Client: The site centres on an aspartate beside a nonpolar patch, in a bacterial DUF5666 domain-containing protein.

The target is: MKYLIAIVCVVFMWSAPSYAQHAHGGEKGPNGGPMEDVAGIDAELMTSGNKITINVFDPKTTKPVATKNFTAAVMIASGSTRETVTLAPQGDNSLQGDAKSPVTAGATITLTIKTADGQSGQAKFKK

The starting nanobody is: QVQLVESGGGLVQPGGSLRLSCAASGFRMKYWTMNWVRQPPGKGLEWVSGIGPGGTTTTYADSVEGRFTIIRDNDKKMVYLQMTSLKTEDTAVYYCAKDKNYHDEVNEDLGGLESEGQGTQVTVSS

Structure prediction before any mutation:
């Protein structure tokens, strides 16, 4: 029995995944900031200069949620720089803290949050 | 980027029915009152109907009440306008509009509404 070996050159083009993340954050929340689901609540990130604010809403009712007994921190990653900022209750439904420097566009902000009833979670935002 | 894309328009005879659709993206639609507005040929914009964030508060212009039904599906980020008993005066380009500001109530004021889409043409003609 004679073997006929046909060499078929099949060019497999490997496409690298297209990264479409270079200019966006999460979907806009009620105050225009990016919003993420975390720990059973909706968290909306607002940044203004050094100031970082998380506005908290009930995902079922869409109403503000009191943050008095929440604990939270954000880790800000910008290039090789990383900073952790503890957030404190502010106003009725917000958690707020100040970074050492203004939060720049393109920074990744990781929220770690524990709600008053003990639920915990993390969410990532991009400025 | 906020986007609203209308579809479902067409040519229909008086007494007929159509269902318009609006696909929303770039914002969390469940937090917003959503509206339909229309522009009849050669006229300005008219508010048609609105639906609050929870989907239970609905309002209608007097000219369409009882004939049109506004519906939202927050999970699919869709708003619909079910139109029945269509009349020639319903001929218009129909636009989906987001309320400019967050609130729980339907706002009939056109100045507070944002439309980002091209609209969908409804023509009611014999």
């Amino acid at each position: 029995m004679k073997y006929l070996i046909a060499i078929v050159c099949v060019v497999f083009m490997w496409s690298a995944p297209s990264y479409a993340q270079h200019a966006h954050g999460g979907e806009k929340g009620p105050n225009g900031g990016p919003m993420e689901d975390v720990a059973g609540i909706d968290a909306e990130l607002m940044t203004s200069g050094n100031k970082i604010t998380i506005n908290v809403f009930d995902p079922k009712t869409t109403k503000p949620v009191a943050t008095k007994n929440f604990t939270a921190a954000v880790m800000i990653a910008s290039g090789s720089t990383r900073e952790t900022v503890t957030l404190a209750p502010q106003g009725d439904n917000s958690l707020q803290g100040d970074a050492k420097s203004p939060v720049t566009a393109g920074a990744t902000i990781t929220l770690t949050i524990k709600t008053a009833d003990g639920q915990s979670g993390q969410a990532k935002f991009k400025k | 980027q906020v986007q609203l894309v209308e579809s479902g328009g067409g040519l229909v005879q008086p007494g007929g029915s159509l269902r318009l659709s609006c696909a929303a993206s770039g914002f969390r639609m469940k937090y917003w009152t959503m509206n339909w507005v229309r522009q009849p040929p050669g006229k300005g914009l008219e508010w048609v109907s609105g639906i609050g964030p929870g989907g239970t508060t609905t309002t209608y212009a007097d000219s369409v009440e009882g004939r049109f039904t506004i519906i939202r599906d927050n999970d699919k980020k869709m708003v619909y306008l079910q139109m029945t008993s269509l009349k020639t005066e319903d001929t218009a380009v129909y636009y989906c509009a987001k309320d400019k500001n967050y609130h729980d109530e339907v706002n009939e004021d056109l100045g507070g509404l944002e439309s980002e889409g091209q609209g969908t043409q409804v023509t009611v003609s014999s």

Consultant: That is target D42, near target P30, M35 and F57. Binder R28 and K30 form salt bridges with it, and binder Y31 a hydrogen bond. All structures and outcomes here are computed predictions about the interface, not measurements. Numbering is sequential along each chain, not an antibody scheme, and mutations always belong to the binder.

Client: The first trial, P53R with E105Y, replaces residues with no lasting target contact. How does it look for binding?

Consultant: Poor; predicted binding deteriorates. No reliable pose emerges, and the old contacts don't explain why.

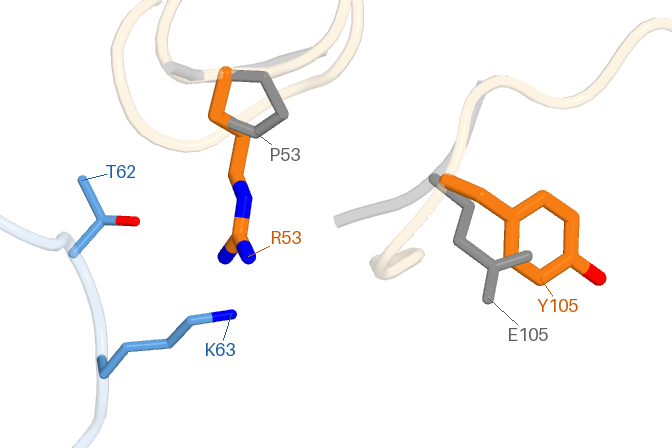
P53R and E105Y overlaid on the earlier pose near T62 and K63, with old side chains gray, new ones orange and target residues blue. Throughout, dashed lines are the polar contacts of just the one model drawn; the text goes by what most predictions agree on, which may be fewer bonds.

Client: Binder Y102 touches target P30 and hydrogen-bonds to target T62's backbone, while binder D104 pairs with target K63. How would Y102K with D104I change engagement?

Consultant: It weakens predicted engagement, leaving the pose uncertain. Losing the ring, the salt bridge or both may be responsible.

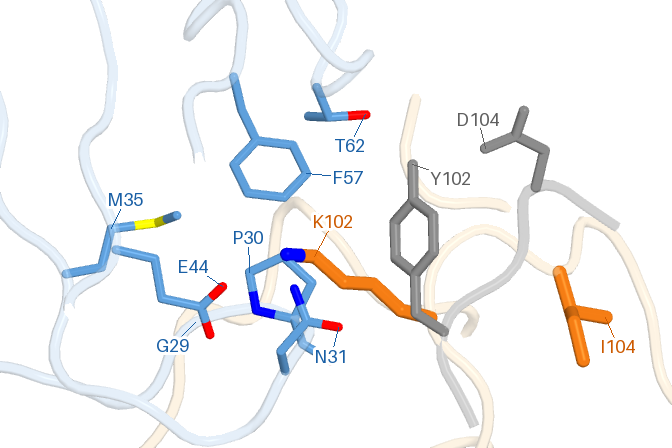
Y102K and D104I overlaid near target P30, F57 and T62.

Client: Neither binder P53 nor G54 holds the target steadily. Is P53R with G54L a help, a hindrance, or neither?

Consultant: A large predicted help, making this the current lead. Binder R53 hydrogen-bonds to target T62, and binder L54 grazes target K60 to T62. The pose shifts, adding a salt bridge between binder R28 and target E27. Longer side chains probably help reach the target's loop, though neither earns sole credit.

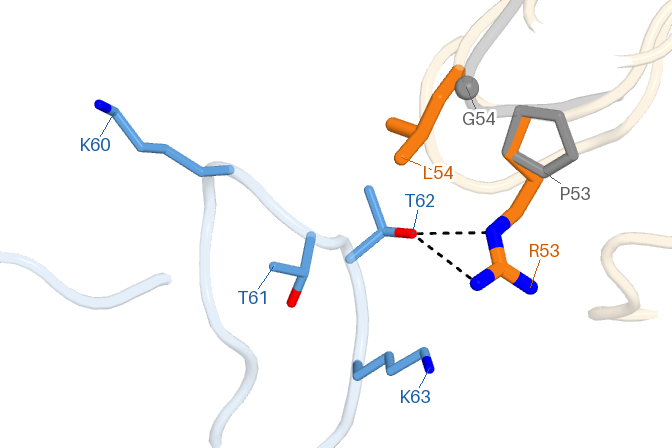
P53R and G54L beside target K60 through K63.

Client: Binder R28 forms salt bridges with target E27, D37 and D42, binder Y31 covers the nonpolar patch, and binder L113 has no stable contact. Could R28P, Y31F and L113Q cost some grip?

Consultant: Yes, the predicted grip loosens greatly, with no dependable pose. Removing the salt bridges and tyrosine's hydroxyl together is a plausible cause.

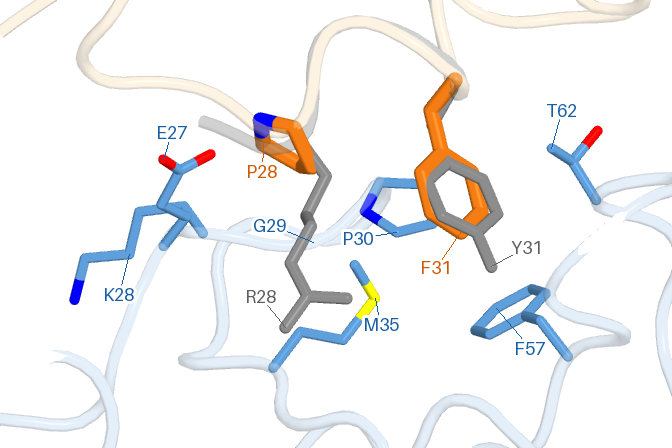
R28P and Y31F with target E27, M35 and F57.

Client: How does F27Y with Y31V look? Binder F27 only brushes target E27 and K28, whereas binder Y31 lies against target P30, M35, F57 and T62.

Consultant: Very poor; modelled binding falls sharply. The placement is unresolved, and valine is probably too short to fill tyrosine's space.

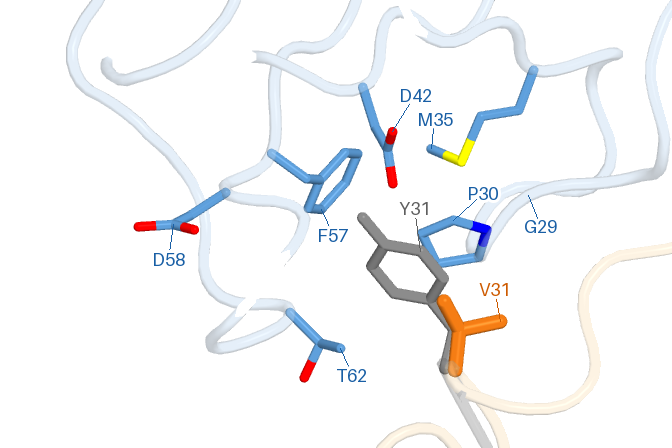
Y31V overlaid near target P30, M35, D42 and F57.

Client: Binder Y31 also hydrogen-bonds to target D42, while binder L110 has no steady partner. How would Y31F with L110F change engagement?

Consultant: It weakens computed engagement. In a shifted pose, binder F31 keeps the packing but lacks the hydrogen bond, and binder F110 stays unengaged. That suggests the hydroxyl matters.

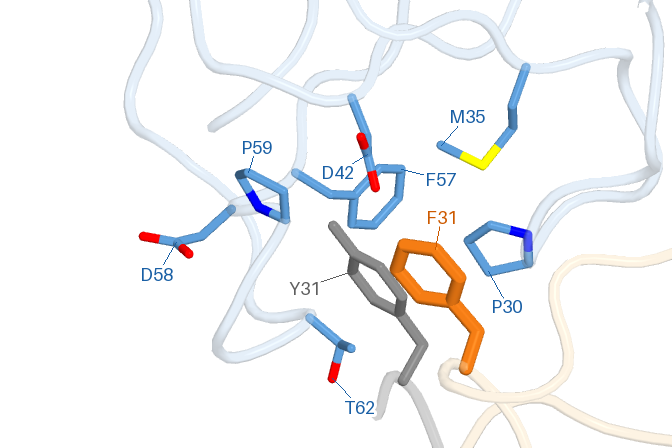
Y31F among target P30, M35, D42 and F57.

Client: What is your verdict on Y31K with E114A, replacing that same tyrosine and a glutamate without regular target contact?

Consultant: A major predicted hindrance, with no trustworthy pose. Lysine's charge probably suits the nonpolar patch badly.

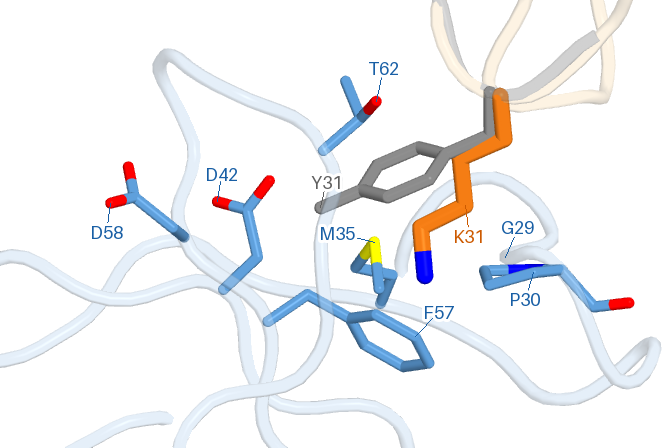
Y31K overlaid near target M35, D42 and F57.

Client: Binder K30 pairs with target D42 and hydrogen-bonds to target P59's backbone; binder E114 is unengaged. Could K30E with E114Y cost grip?

Consultant: Yes, the expected grip loosens severely. No clear pose forms, perhaps because target D42 repels the new glutamate.

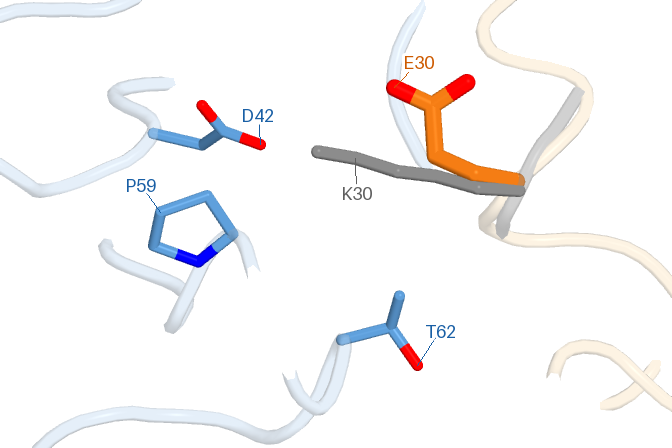
K30E overlaid near target D42, P59 and T62.

Client: Binder K30 also rests on target P59 and T62, and binder W32 on target G29 and P30. How does K30Y with W32F look?

Consultant: Promising: predicted binding improves, and both join the current lead. They preserve that packing, and binder Y30 hydrogen-bonds to target D42. Binder F27, Y31 and R53 gain packing too, suggesting a snugger overall fit.

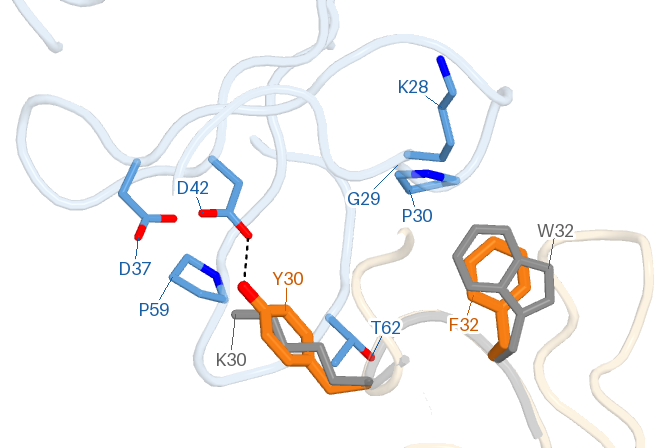
K30Y and W32F with target P30, D42 and P59.

Client: Binder F27 now leans on target K28, binder R28 holds its salt bridges, and binder L54 skims target K60 to T62. How would F27Y, R28W and L54K change engagement?

Consultant: They greatly weaken modelled engagement. Without a credible pose, the blame cannot be divided.

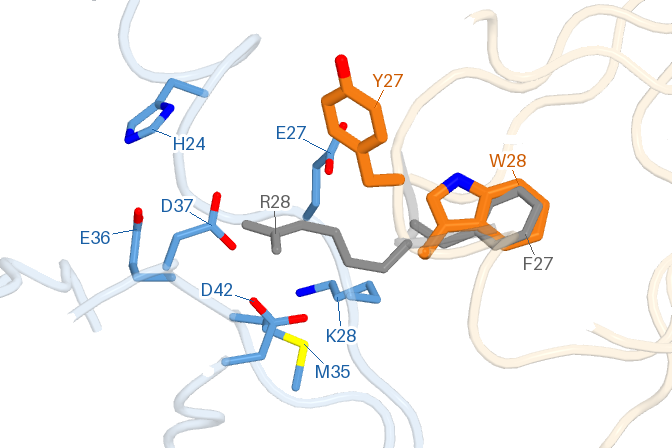
R28W and F27Y overlaid near target E27, K28 and D37.

Client: Binder Y30 hydrogen-bonds to target D42, and binder R53 to target T62. Does Y30K with R53I help or hinder?

Consultant: It is predicted to hinder greatly. Binder K30 regains its salt bridge to target D42, but binder I53 scarcely reaches target T62. Since lysine served earlier, losing arginine seems the likelier cause.

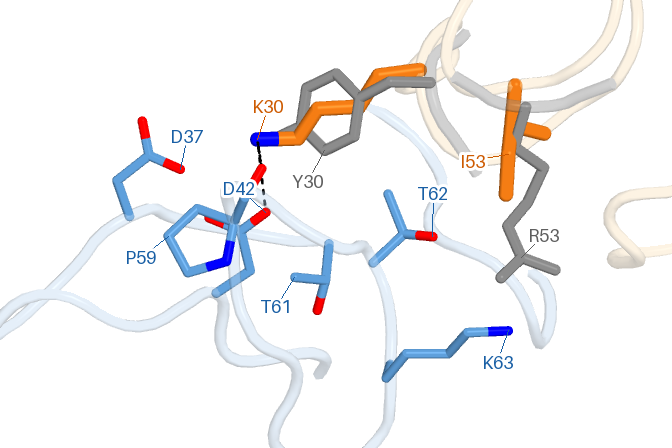
Y30K and R53I with target D42, P59 and T62.

Client: Could Y31F with D104N cost grip? The old residues bond to target D42 and K63, respectively.

Consultant: Yes, the computed grip loosens drastically, and the pose is doubtful. Losing a salt bridge may compound losing the hydroxyl.

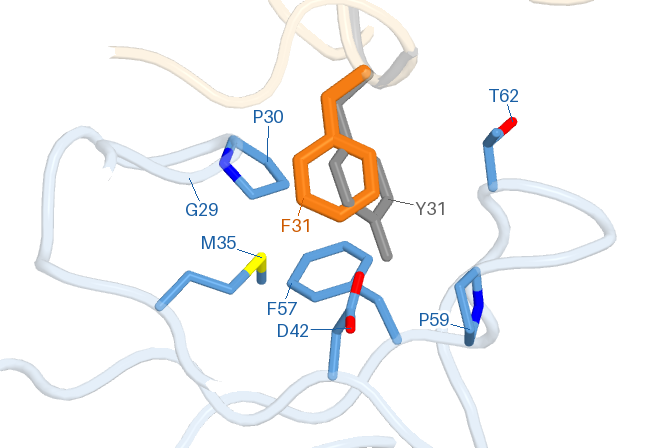
Y31F overlaid near target P30, D42 and F57.

Client: How does F27Y with Y31L look, changing the rings against target K28 and the nonpolar patch?

Consultant: Very poor; predicted binding drops steeply, with no settled placement. Leucine is nonpolar but offers neither ring nor hydroxyl, which may explain it.

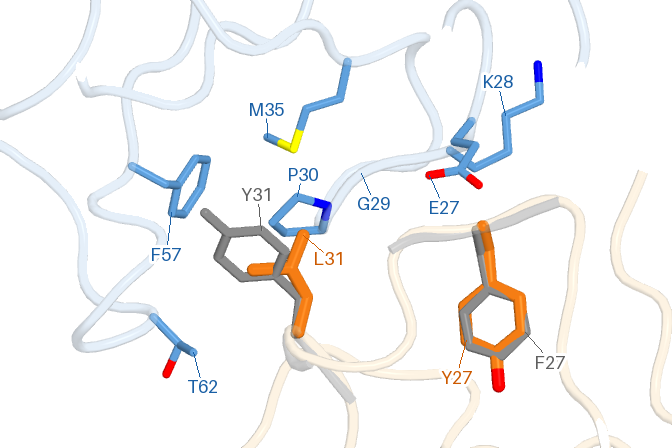
Y31L and F27Y overlaid near target K28, P30 and F57.

Client: Binder R28 and Y31 both bond to target D42. How would R28W with Y31F change engagement?

Consultant: It weakens expected engagement severely. The pose is unreliable, possibly because both of those bonds are sacrificed together.

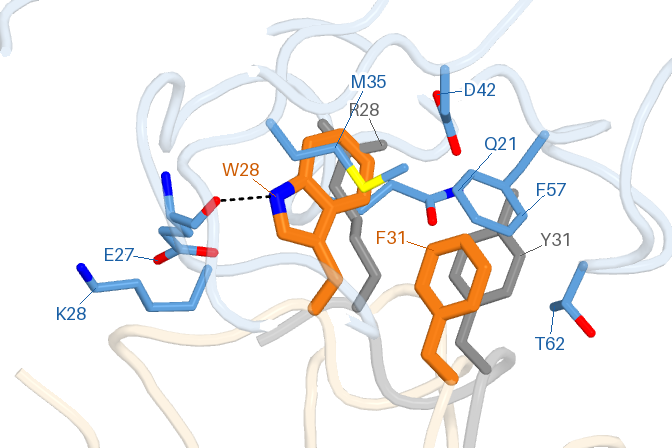
R28W and Y31F with target M35, D42 and F57.

Client: And your verdict on R28E with R53L? Those arginines hold the target's acidic cluster and its T62, respectively.

Consultant: A large predicted hindrance. The binder docks differently: its E28 finds no steady partner, while its L53 meets target P64 and D92. Repulsion from the acidic cluster probably contributes.

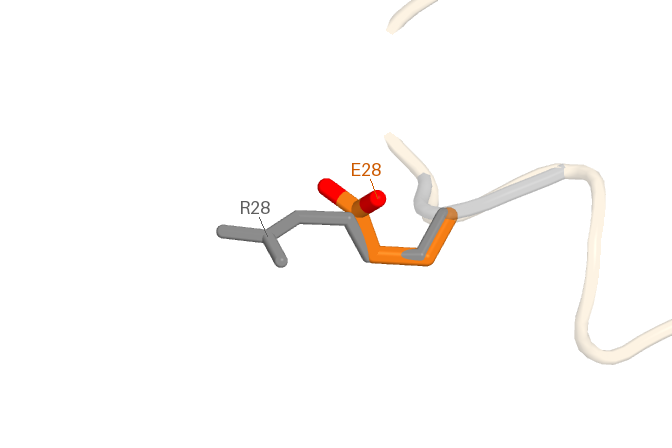
R28E, with the old binder laid onto the new pose.

Client: Could F27W with R53Q cost grip, given the old residues' contacts with target K28 and T62?

Consultant: Yes, the modelled grip loosens greatly, without a convincing pose. Either the bulkier ring or the lost arginine could be responsible.

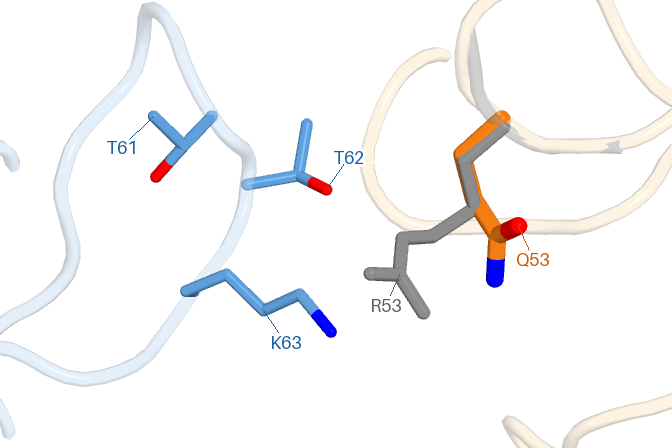
R53Q overlaid near target T61, T62 and K63.

Client: Binder Y30 touches target D42, P59 and T62, and binder Y102 touches target P30, F57 and T62. How does Y30A with Y102I look?

Consultant: Very poor; predicted binding deteriorates sharply. Binder A30 merely grazes target T62, and binder I102 retains only target P30. Lost hydrogen bonds and packing probably account for it.

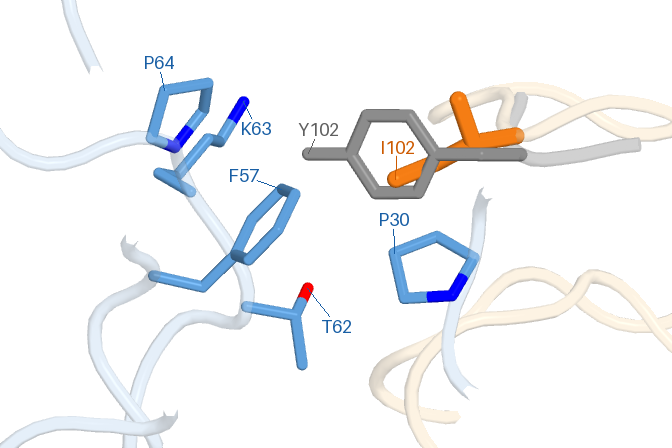
Y102I beside target P30, F57 and T62.

Client: Binder R28 pairs with the acidic cluster, binder Y30 bonds to target D42, and binder E108 has no stable contact. How would R28W, Y30K and E108R change engagement?

Consultant: They strengthen predicted engagement, and all enter the current lead. Binder W28 lies against target E27, M35, E36 and D42, keeping the backbone hydrogen bond with target K28. Binder K30 forms a salt bridge with target D42, while binder R108 stays unengaged. Lysine may supply the charge that arginine gave, which the earlier R28W variants lacked, but those carried other mutations too.

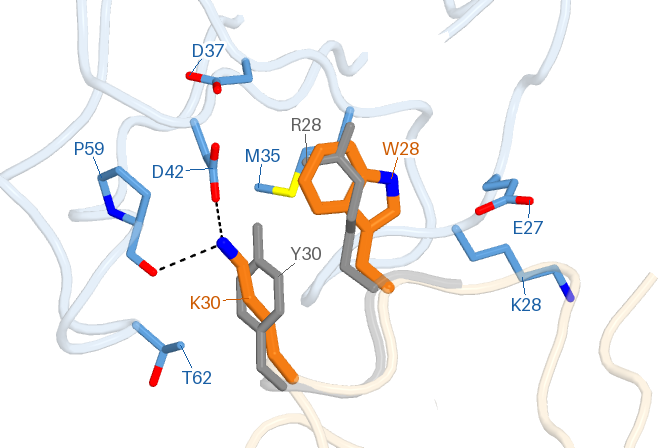
R28W and Y30K with target E27, M35, D42 and P59.

Client: Which design comes out best overall?

Consultant: That one, predicted to bind far better than the start. It carries R28W, W32F, P53R, G54L and E108R: QVQLVESGGGLVQPGGSLRLSCAASGFWMKYFTMNWVRQPPGKGLEWVSGIGRLGTTTTYADSVEGRFTIIRDNDKKMVYLQMTSLKTEDTAVYYCAKDKNYHDEVNRDLGGLESEGQGTQVTVSS

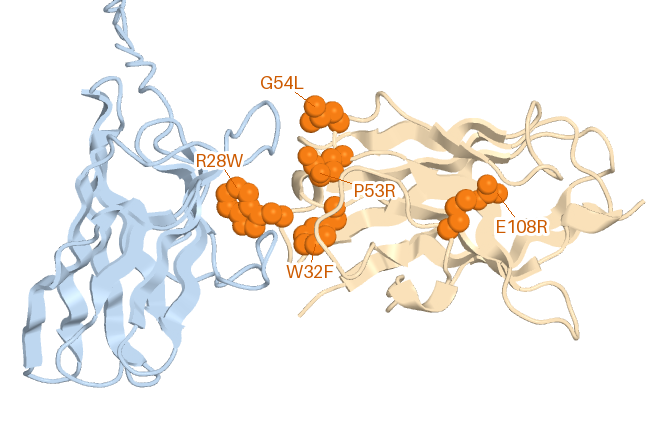
The final complex, with the target pale blue, the binder pale orange and side chains changed from the start as orange spheres.

Client: So what does this target want from a binder?

Consultant: The predictions favor tyrosine at binder position 31, with its ring on the nonpolar patch and its hydroxyl on target D42. Binder position 30 suits another partner for that aspartate, lysine or tyrosine. Binder position 28 takes arginine, or tryptophan when lysine occupies 30. Around that core, they favor aromatic rings at binder positions 27, 32 and 102, binder R53 with L54 against the target's T62 loop, and binder D104 opposite target K63.

They disfavor glutamate at binder 28 or 30, facing the target's acids, and every tested replacement of binder Y31. Because the mutations came in combinations, each single-position preference remains an inference.